# Predicted effects of mutations in a minibinder against a HIPK1-like kinase

The target was homeodomain-interacting protein kinase 1-like from the mackerel *Scomber scombrus*.

Target sequence: MGTTSSSSADDSCIEDYKFLSRLGYGGFGDVFKCVDKRTKKIVALKVSNRPWGLVREASMLKKLMDHKLDQCNIVKFYNSFGTDRCLVFEPLDISLKGHLAETKVVMQLQDIRTVIEQMAEALDALKKIGVIHSDVNTNNIMLMDRVRPFRVKLIDFGMAISTCSAEQSHIDHGYSNR

Starting binder, the first reference: MEIKEVRKKALKILTKYSSLKIVKFFLELLEIAYEEEKKENGGGSEIAKELKEIIEKLKEMKKEMIKKKEKKQ

Co-folded model of the target and the binder:
């Protein structure tokens, strides 16, 4: 969203970003830490390894931002470019799974409670707009930083579906069995 | 302690979303909390017992969800 982040993703190109490091890798492609040369801000850049890009995910993310779900513990999506081969997000620190794997980091009951509360908020917001994430797990929940109380955000909408466009409006979501 | 609020939140969400992935997510977190509480204060602590009760309830829900999927086939 932003003020007028271009109405056209085509205005951005890979040369607008200075690559700093690789944050992750998966079947979709790679995630990089970059500086946006225009804003001077750090961003996360998800780059598709497929010629058709991340079209469905980009469309879903635009819907989520239109409904302001970045205010409900869902990652902020800035824009896409290169025919949706590149998705630009706010930077986040580490996945919850990665955080839990560090042996010197102990999650206390209060940390678990606040994570559950924040994810409940995100899921409720998604339900209100008829969206099912479909892949909730500790890899897809990111910490913003390592400072208590932890702030977490739900990521990776590549498997997300819309129940409003695919289902009868009054059918229980359990019936569609996501 | 606030463990009863965690139980309430988890059950409320699962009533709304009825999802194996969400149940597994909650179980993963709660089992970590239980193992940590066991290390720190022993398995007989009130918190450890409450965590175990919540975990067992969610495991039952998981089994029921799996059985329902198998019967539909």
């Amino acid at each position: 969203m932003g003020t007028t982040s271009s109405s056209s993703a085509d205005d951005s190109c890979i040369e607008d970003y200075k690559f700093l490091s690789r944050l992750g890798y998966g079947g979709f492609g790679d995630v990089f830490k970059c500086v946006d040369k225009r804003t001077k801000k750090i961003v996360a850049l998800k780059v598709s390894n497929r010629p058709w890009g991340l079209v469905r995910e980009a469309s879903m993310l635009k819907k989520l931002m239109d409904h302001k779900l970045d205010q409900c513990n869902i990652v902020k999506f800035y824009n896409s470019f290169g025919t949706d081969r590149c998705l630009v997000f706010e930077p986040l620190d580490i996945s919850l799974k990665g955080h839990l794997a560090e042996t010197k980091v102990v999650m206390q009951l209060q940390d678990i409670r606040t994570v559950i509360e924040q994810m409940a908020e995100a899921l409720d917001a998604l339900k209100k707009i008829g969206v099912i994430h479909s892949d909730v797990n500790t890899n897809n929940i990111m910490l913003m930083d390592r400072v208590r109380p932890f702030r977490v955000k739900l990521i990776d909408f590549g498997m997300a579906i819309s129940t409003c466009s695919a289902e009868q409006s009054h059918i229980d979501h359990g019936y569609s069995n996501r | 302690m606030e463990i009863k609020e965690v139980r309430k939140k988890a059950l409320k969400i699962l009533t709304k979303y009825s999802s194996l992935k969400i149940v597994k997510f909650f179980l993963e977190l709660l089992e970590i909390a239980y193992e940590e509480e066991k290390k720190e204060n022993g398995g007989g602590s009130e918190i450890a017992k409450e965590l175990k009760e919540i975990i067992e309830k969610l495991k039952e829900m998981k089994k029921e969800m799996i059985k329902k999927k198998e019967k539909k086939q």

The structures and the changes in binding described here all came from a computational model; none was measured in an experiment.

## 1. E28D/I32K

The likely effect of E28D/I32K was that binding became much weaker, according to the model. The reference therefore stayed as it was. Both positions are on the binder's second helix. In the reference, Glu28 hydrogen-bonded to and packed against the target's Thr138, while Ile32 rested on the target's Leu100. The model could not place the mutant reliably, so its new contacts cannot be described. Lysine would put a charge beside a greasy leucine, and aspartate is shorter than glutamate; either may have contributed, but the pair was not separated.

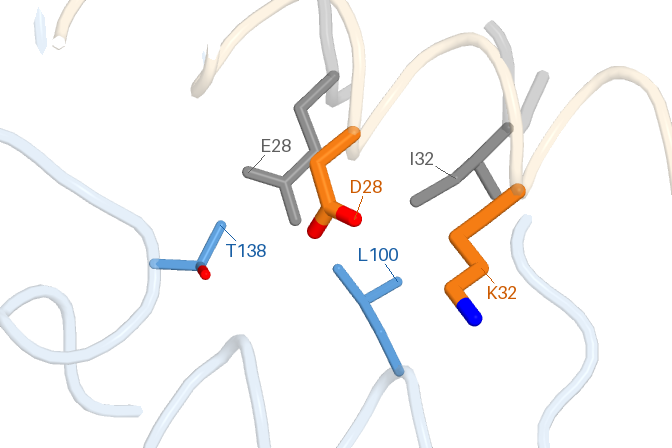
Close-up of E28D/I32K with the target's Leu100 and Thr138; the old side chains are gray, the new ones orange and the target's residues blue. These views use one predicted model apiece and draw its polar contacts as dashes; the text goes by what most predictions agree on, which may be fewer bonds.

## 2. Y17H

After Y17H, the binder was predicted to hold on to the target more tightly than the reference did, and the mutation was carried forward. Residue 17 lies in the loop between the first two helices. The tyrosine side chain had hydrogen-bonded to the backbone of the target's Leu123 and Asp124 and packed on Leu123 and Lys127. Histidine kept the packing on both residues and a hydrogen bond to Asp124. Elsewhere, the binder's Leu29 lost its contact with the target's Leu96. A plausible reason for the gain is that histidine, a smaller polar ring that can carry positive charge, suits a site next to an aspartate.

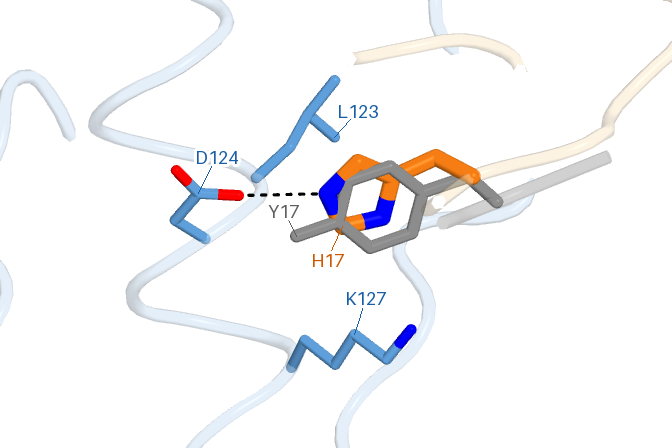
Close-up of Y17H with the target's Leu123, Asp124 and Lys127.

## 3. K39R

K39R left the binder an equally good binder in the model's estimate, and the reference was kept. Position 39 is near the end of the second helix. Neither the original lysine nor the arginine made a lasting contact with the target. The mutation also preserved the positive charge, so the absence of an effect is probably what an exchange of like for like away from the interface should give.

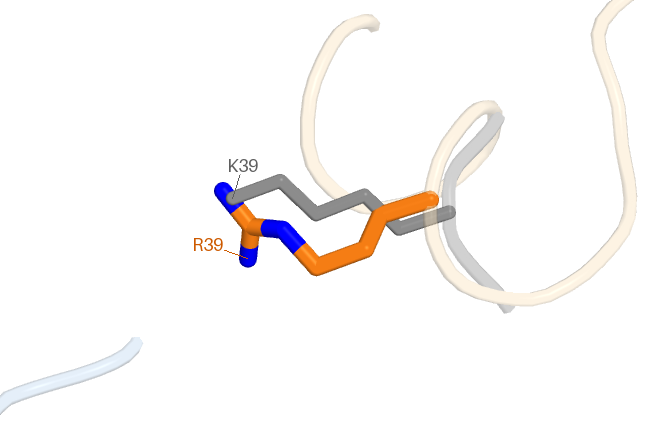
Close-up of K39R, where no target residue is close enough to be drawn.

## 4. I22M

The likely effect of I22M was that binding became much weaker, as modelled, and the mutation was not kept. Ile22, on the second helix, packed on the target's Leu123 and Val136. Methionine was placed against the same two residues, so the listed contacts do not explain the size of the loss. Methionine is longer and more flexible than isoleucine, and may fill the space less well, but this remains a guess.

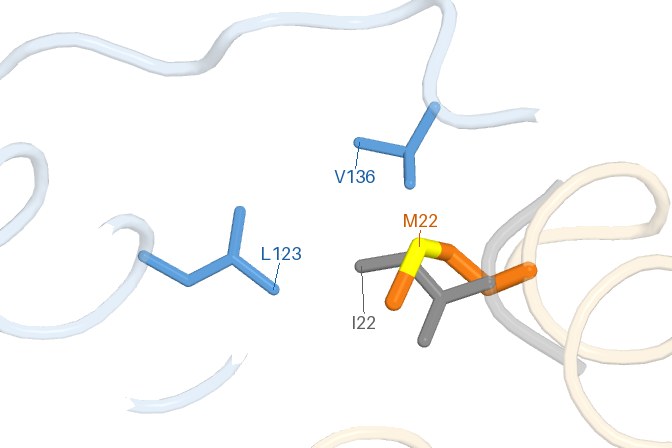
Close-up of I22M with the target's Leu123 and Val136.

## 5. L29W

After L29W, the binder was predicted to hold on to the target far more loosely than the reference did, and the reference did not change. Leu29 faces the target from the middle of the second helix, where it packed on Ile112. The model gave no dependable position for the tryptophan mutant, which leaves its contacts unknown. Tryptophan is much bulkier than leucine, so the likeliest explanation is that the space here was too small for it.

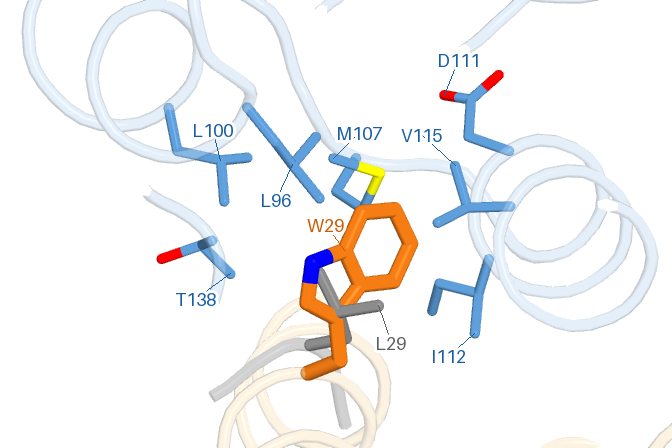
Close-up of L29W with the target's Leu96, Leu100, Met107, Asp111, Ile112, Val115 and Thr138.

## 6. F25Y

F25Y left the binder a much weaker binder by prediction, and phenylalanine was retained. Phe25, on the second helix, had one of the broadest sets of contacts in the design: the target's Met119, Val136, Asn137, Thr138 and Ile141. No trustworthy arrangement was obtained for the tyrosine mutant. Tyrosine differs from phenylalanine only by a hydroxyl group, which suggests that this largely nonpolar site had no good place for the added polarity.

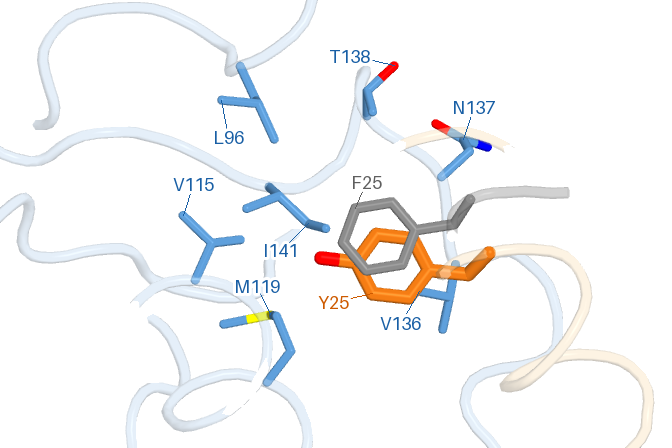
Close-up of F25Y with the target's Leu96, Val115, Met119, Val136, Asn137, Thr138 and Ile141.

## 7. E2L

The likely effect of E2L was that binding became stronger, in the model's view, and the mutation entered the reference. Residue 2 is at the start of the first helix. In the reference of that moment, Glu2 had no lasting contact with the target. Leu2 packed on the target's Leu109, Gln110 and Arg113, and the binder's Val6 additionally came to rest on Leu109. The gain probably reflects a nonpolar side chain covering surface that the glutamate had left unused.

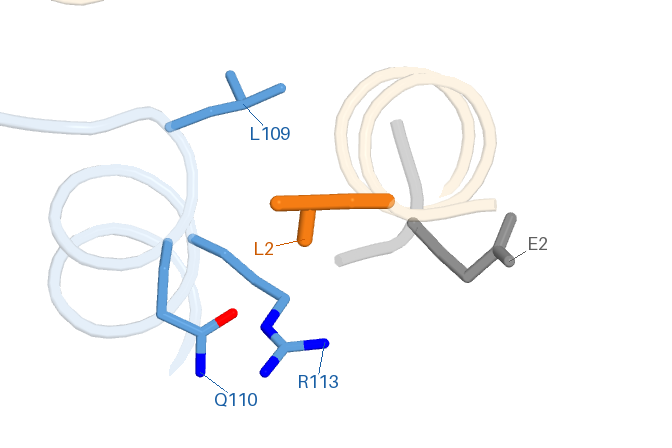
Close-up of E2L with the target's Leu109, Gln110 and Arg113.

## 8. E36H/N41G

After E36H/N41G, the binder was predicted to hold on to the target about as tightly as the reference did, and neither mutation was adopted. Both residues are toward the end of the second helix. Glu36 packed on the target's Val106, and His36 did the same. Position 41 had no lasting contact with either asparagine or glycine. With the one contact preserved, little change would be expected, although the pair could also hide small opposing effects.

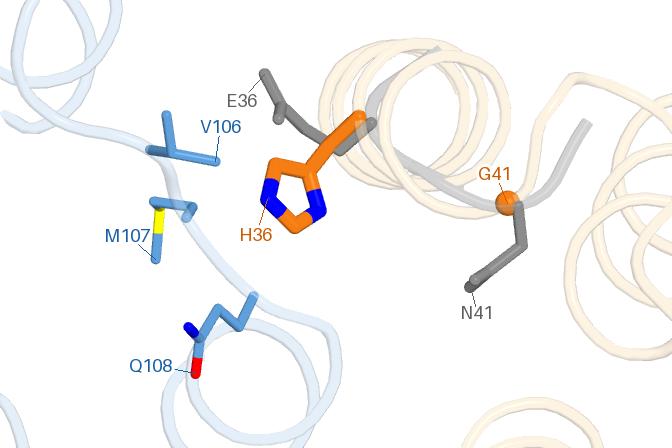
Close-up of E36H/N41G with the target's Val106, Met107 and Gln108.

## 9. F25L/I32Q

F25L/I32Q left the binder a much weaker binder, as computed, so the reference was unchanged. Phe25 packed on the target's Met119, Val136, Thr138 and Ile141, and Ile32 on Leu100. The model did not settle on a credible pose for the mutant. Leucine is nonpolar but smaller than phenylalanine and lacks its ring, so it may have left part of the site unfilled. This trial alone cannot divide the loss between the two mutations.

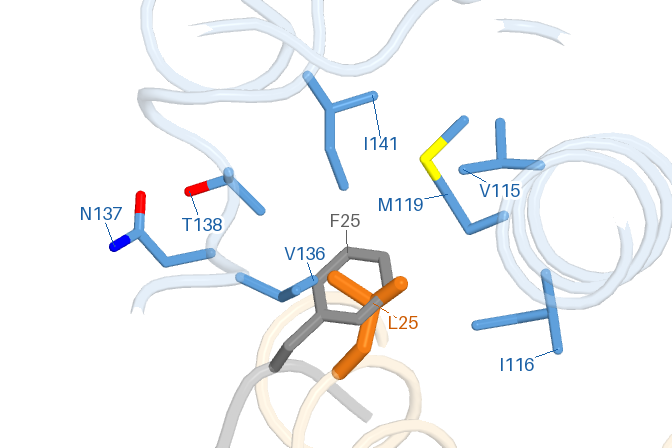
Close-up of F25L, from the F25L/I32Q mutant, with the target's Val115, Ile116, Met119, Val136, Asn137, Thr138 and Ile141.

## 10. A33G

The likely effect of A33G was that binding became neither stronger nor weaker, on the model's estimate, and alanine stayed. Ala33, on the second helix, only grazed the target's Leu109 and Ile112. Glycine made similarly slight contact with Met107 and Ile112. Removing a single methyl group from the edge of the contact area probably cost little for that reason.

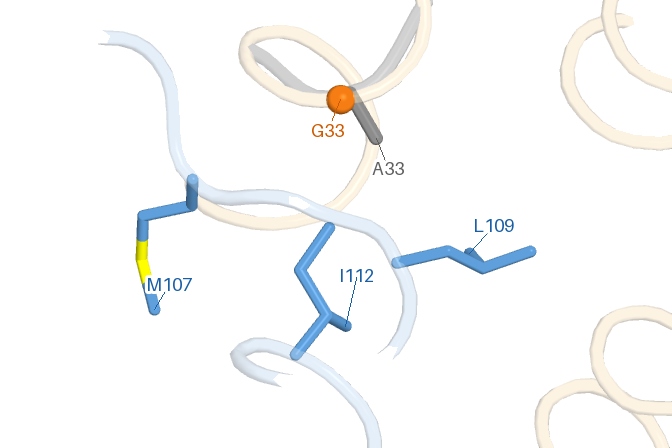
Close-up of A33G with the target's Met107, Leu109 and Ile112.

## 11. V6I/I32Q

After V6I/I32Q, the binder was predicted to hold on to the target more tightly than the reference did, and both mutations were carried forward. Val6, on the first helix, had packed on the target's Leu109 and Arg113. Isoleucine kept these contacts and added Ile112. At position 32, glutamine packed on Leu100 just as isoleucine had. The larger nonpolar side chain at position 6 is a reasonable source of the gain, but the mutations were not tested apart. The result does show that Gln32 was tolerable in this setting, which shifts suspicion for the failed F25L/I32Q mutant toward F25L.

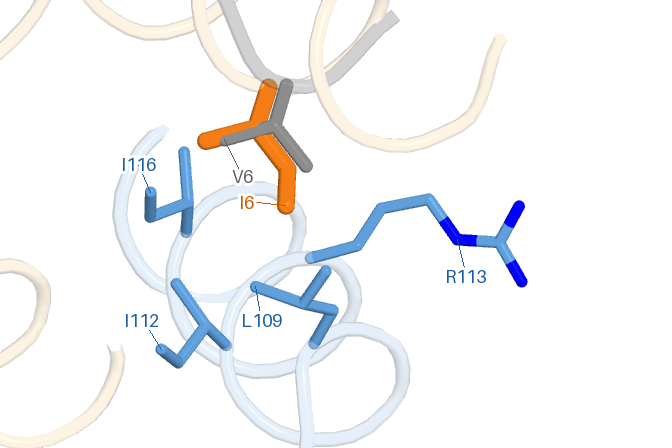
Close-up of V6I, from the V6I/I32Q mutant, with the target's Leu109, Ile112, Arg113 and Ile116.

## 12. I22V/F25Q

I22V/F25Q left the binder a much weaker binder according to the prediction, and the reference was retained. Ile22 packed on the target's Leu123 and Val136; Phe25 packed on Met119, Val136, Thr138 and Ile141. The mutant's placement was too uncertain for its contacts to be read. Glutamine swaps an aromatic ring for a polar chain at a mostly nonpolar site, which probably hurt, while valine is merely a little smaller than isoleucine. The share of each was not isolated.

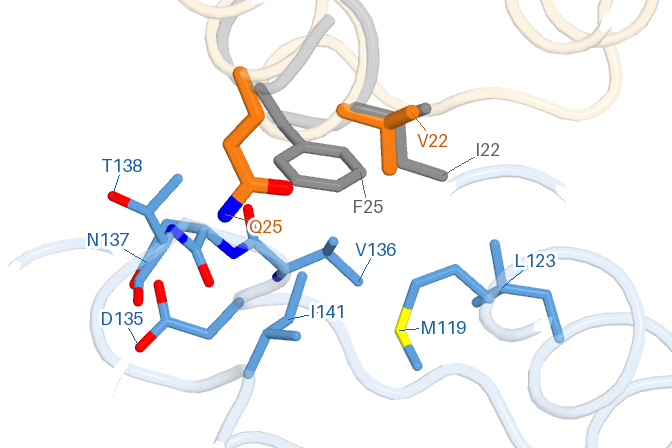
Close-up of I22V/F25Q, laid onto the pose of the earlier design, with the target's Leu123, Asp135, Val136, Asn137, Met119, Thr138 and Ile141.

## 13. K9L/I13V

The likely effect of K9L/I13V was that binding became stronger, as predicted, and both mutations joined the reference. The two positions are on the first helix. Lys9 had packed on the target's Arg113 and Glu117 and formed a salt bridge with Glu117. Leu9 gave up the salt bridge but packed on Ile116 and Glu117. Val13 stayed on Ala120, as Ile13 had been, and the binder's Phe25 gained contact with Val115. Nonpolar contact with Ile116 may have outweighed the lost charge pair, though the two mutations were made together.

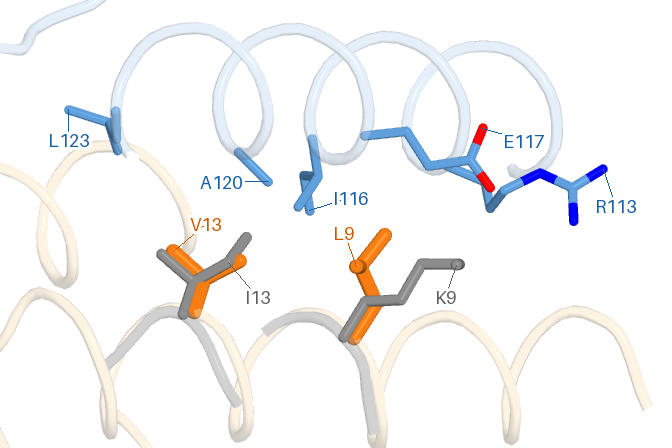
Close-up of K9L/I13V with the target's Arg113, Ile116, Glu117, Ala120 and Leu123.

## 14. I6Y

After I6Y, the binder was predicted to hold on to the target far more loosely than the reference did, and isoleucine was kept. Ile6 packed on the target's Leu109, Ile112 and Arg113. The tyrosine side chain hydrogen-bonded to the backbone of Leu109 and packed on Leu109 and Arg113, but lost Ile112. Nearby, Leu2 lost Gln110, Ile3 lost Leu109 and Phe25 lost Val115, while Leu29 gained Ile116. The larger ring probably disturbed its surroundings, at a cost the new hydrogen bond did not repay.

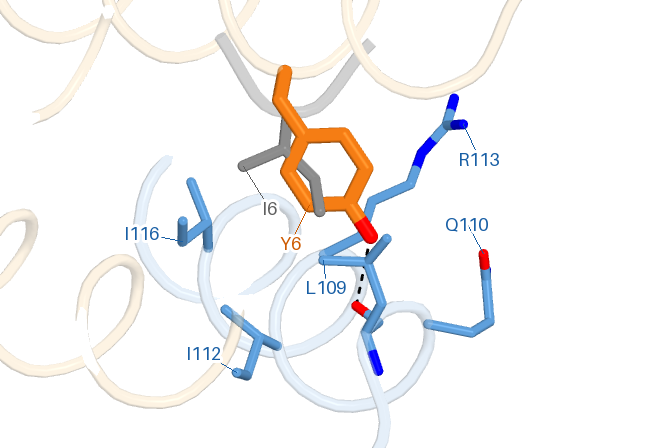
Close-up of I6Y with the target's Leu109, Gln110, Ile112, Arg113 and Ile116.

## 15. I54L

I54L left the binder an equally good binder, by the model's reckoning, and the reference stood. Residue 54 is on the third helix and did not touch the target with either side chain. The binder's Ile3 and Leu30 lost their contacts with Leu109 and Ile112, respectively, yet the predicted binding did not shift. The contacts do not explain why those losses had no visible cost.

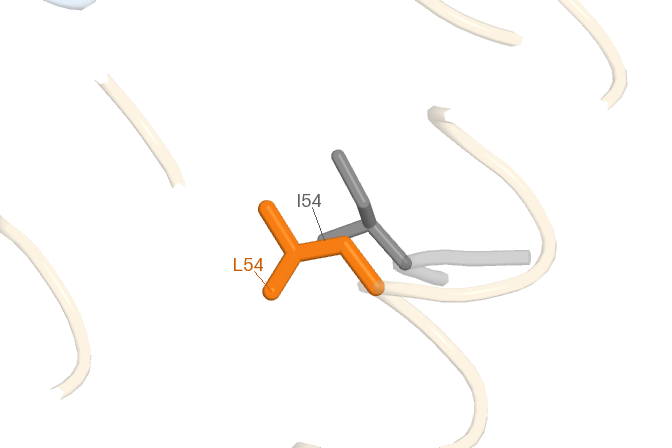
Close-up of I54L, where no target residue is close enough to be drawn.

## Final design

The best design was the reference carrying E2L, V6I, K9L, I13V, Y17H and I32Q. It was predicted to bind far more strongly than the starting binder.

Final sequence: MLIKEIRKLALKVLTKHSSLKIVKFFLELLEQAYEEEKKENGGGSEIAKELKEIIEKLKEMKKEMIKKKEKKQ

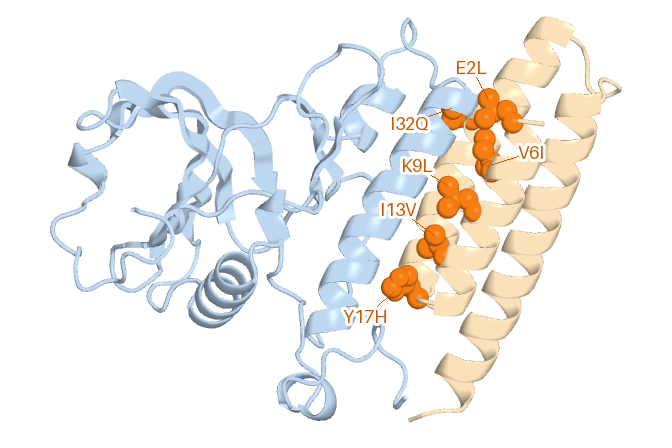
The whole final complex, with the target in pale blue, the binder in pale orange and the side chains that differ from the start as orange spheres.

## What this target wants from a binder

The predictions favor a nonpolar face on the first helix. Leucine at position 2 helped on its own, covering the target's Leu109, Gln110 and Arg113. Isoleucine at position 6 and leucine at position 9 arrived in improved pairs, so their separate worth is less certain. Tyrosine at position 6 is best avoided.

On the second helix, the predictions favor keeping Phe25, set among Val115, Met119, Val136, Thr138 and Ile141. Tyrosine failed there alone, and leucine and glutamine failed in pairs. Ile22 is also worth keeping: methionine was much worse alone, and valine was tried only in a failed pair. Leu29 should not be enlarged to tryptophan. Position 32 accepts glutamine, which in the final model packs on Leu100 and hydrogen-bonds to the backbone of Met107; lysine there and aspartate at position 28 appeared only together, in a mutant that fared badly.

Polar groups appear to suit the rim. His17 beside Asp124 was favored on its own. Glu5 with Arg113, Lys16 with Asp124 and Lys21 with Asp135 form salt bridges in the final model, but none was mutated, so their importance is untested. Positions 33, 39 and 54 tolerated the small changes tried, as did 36 and 41 together, and offer little obvious leverage.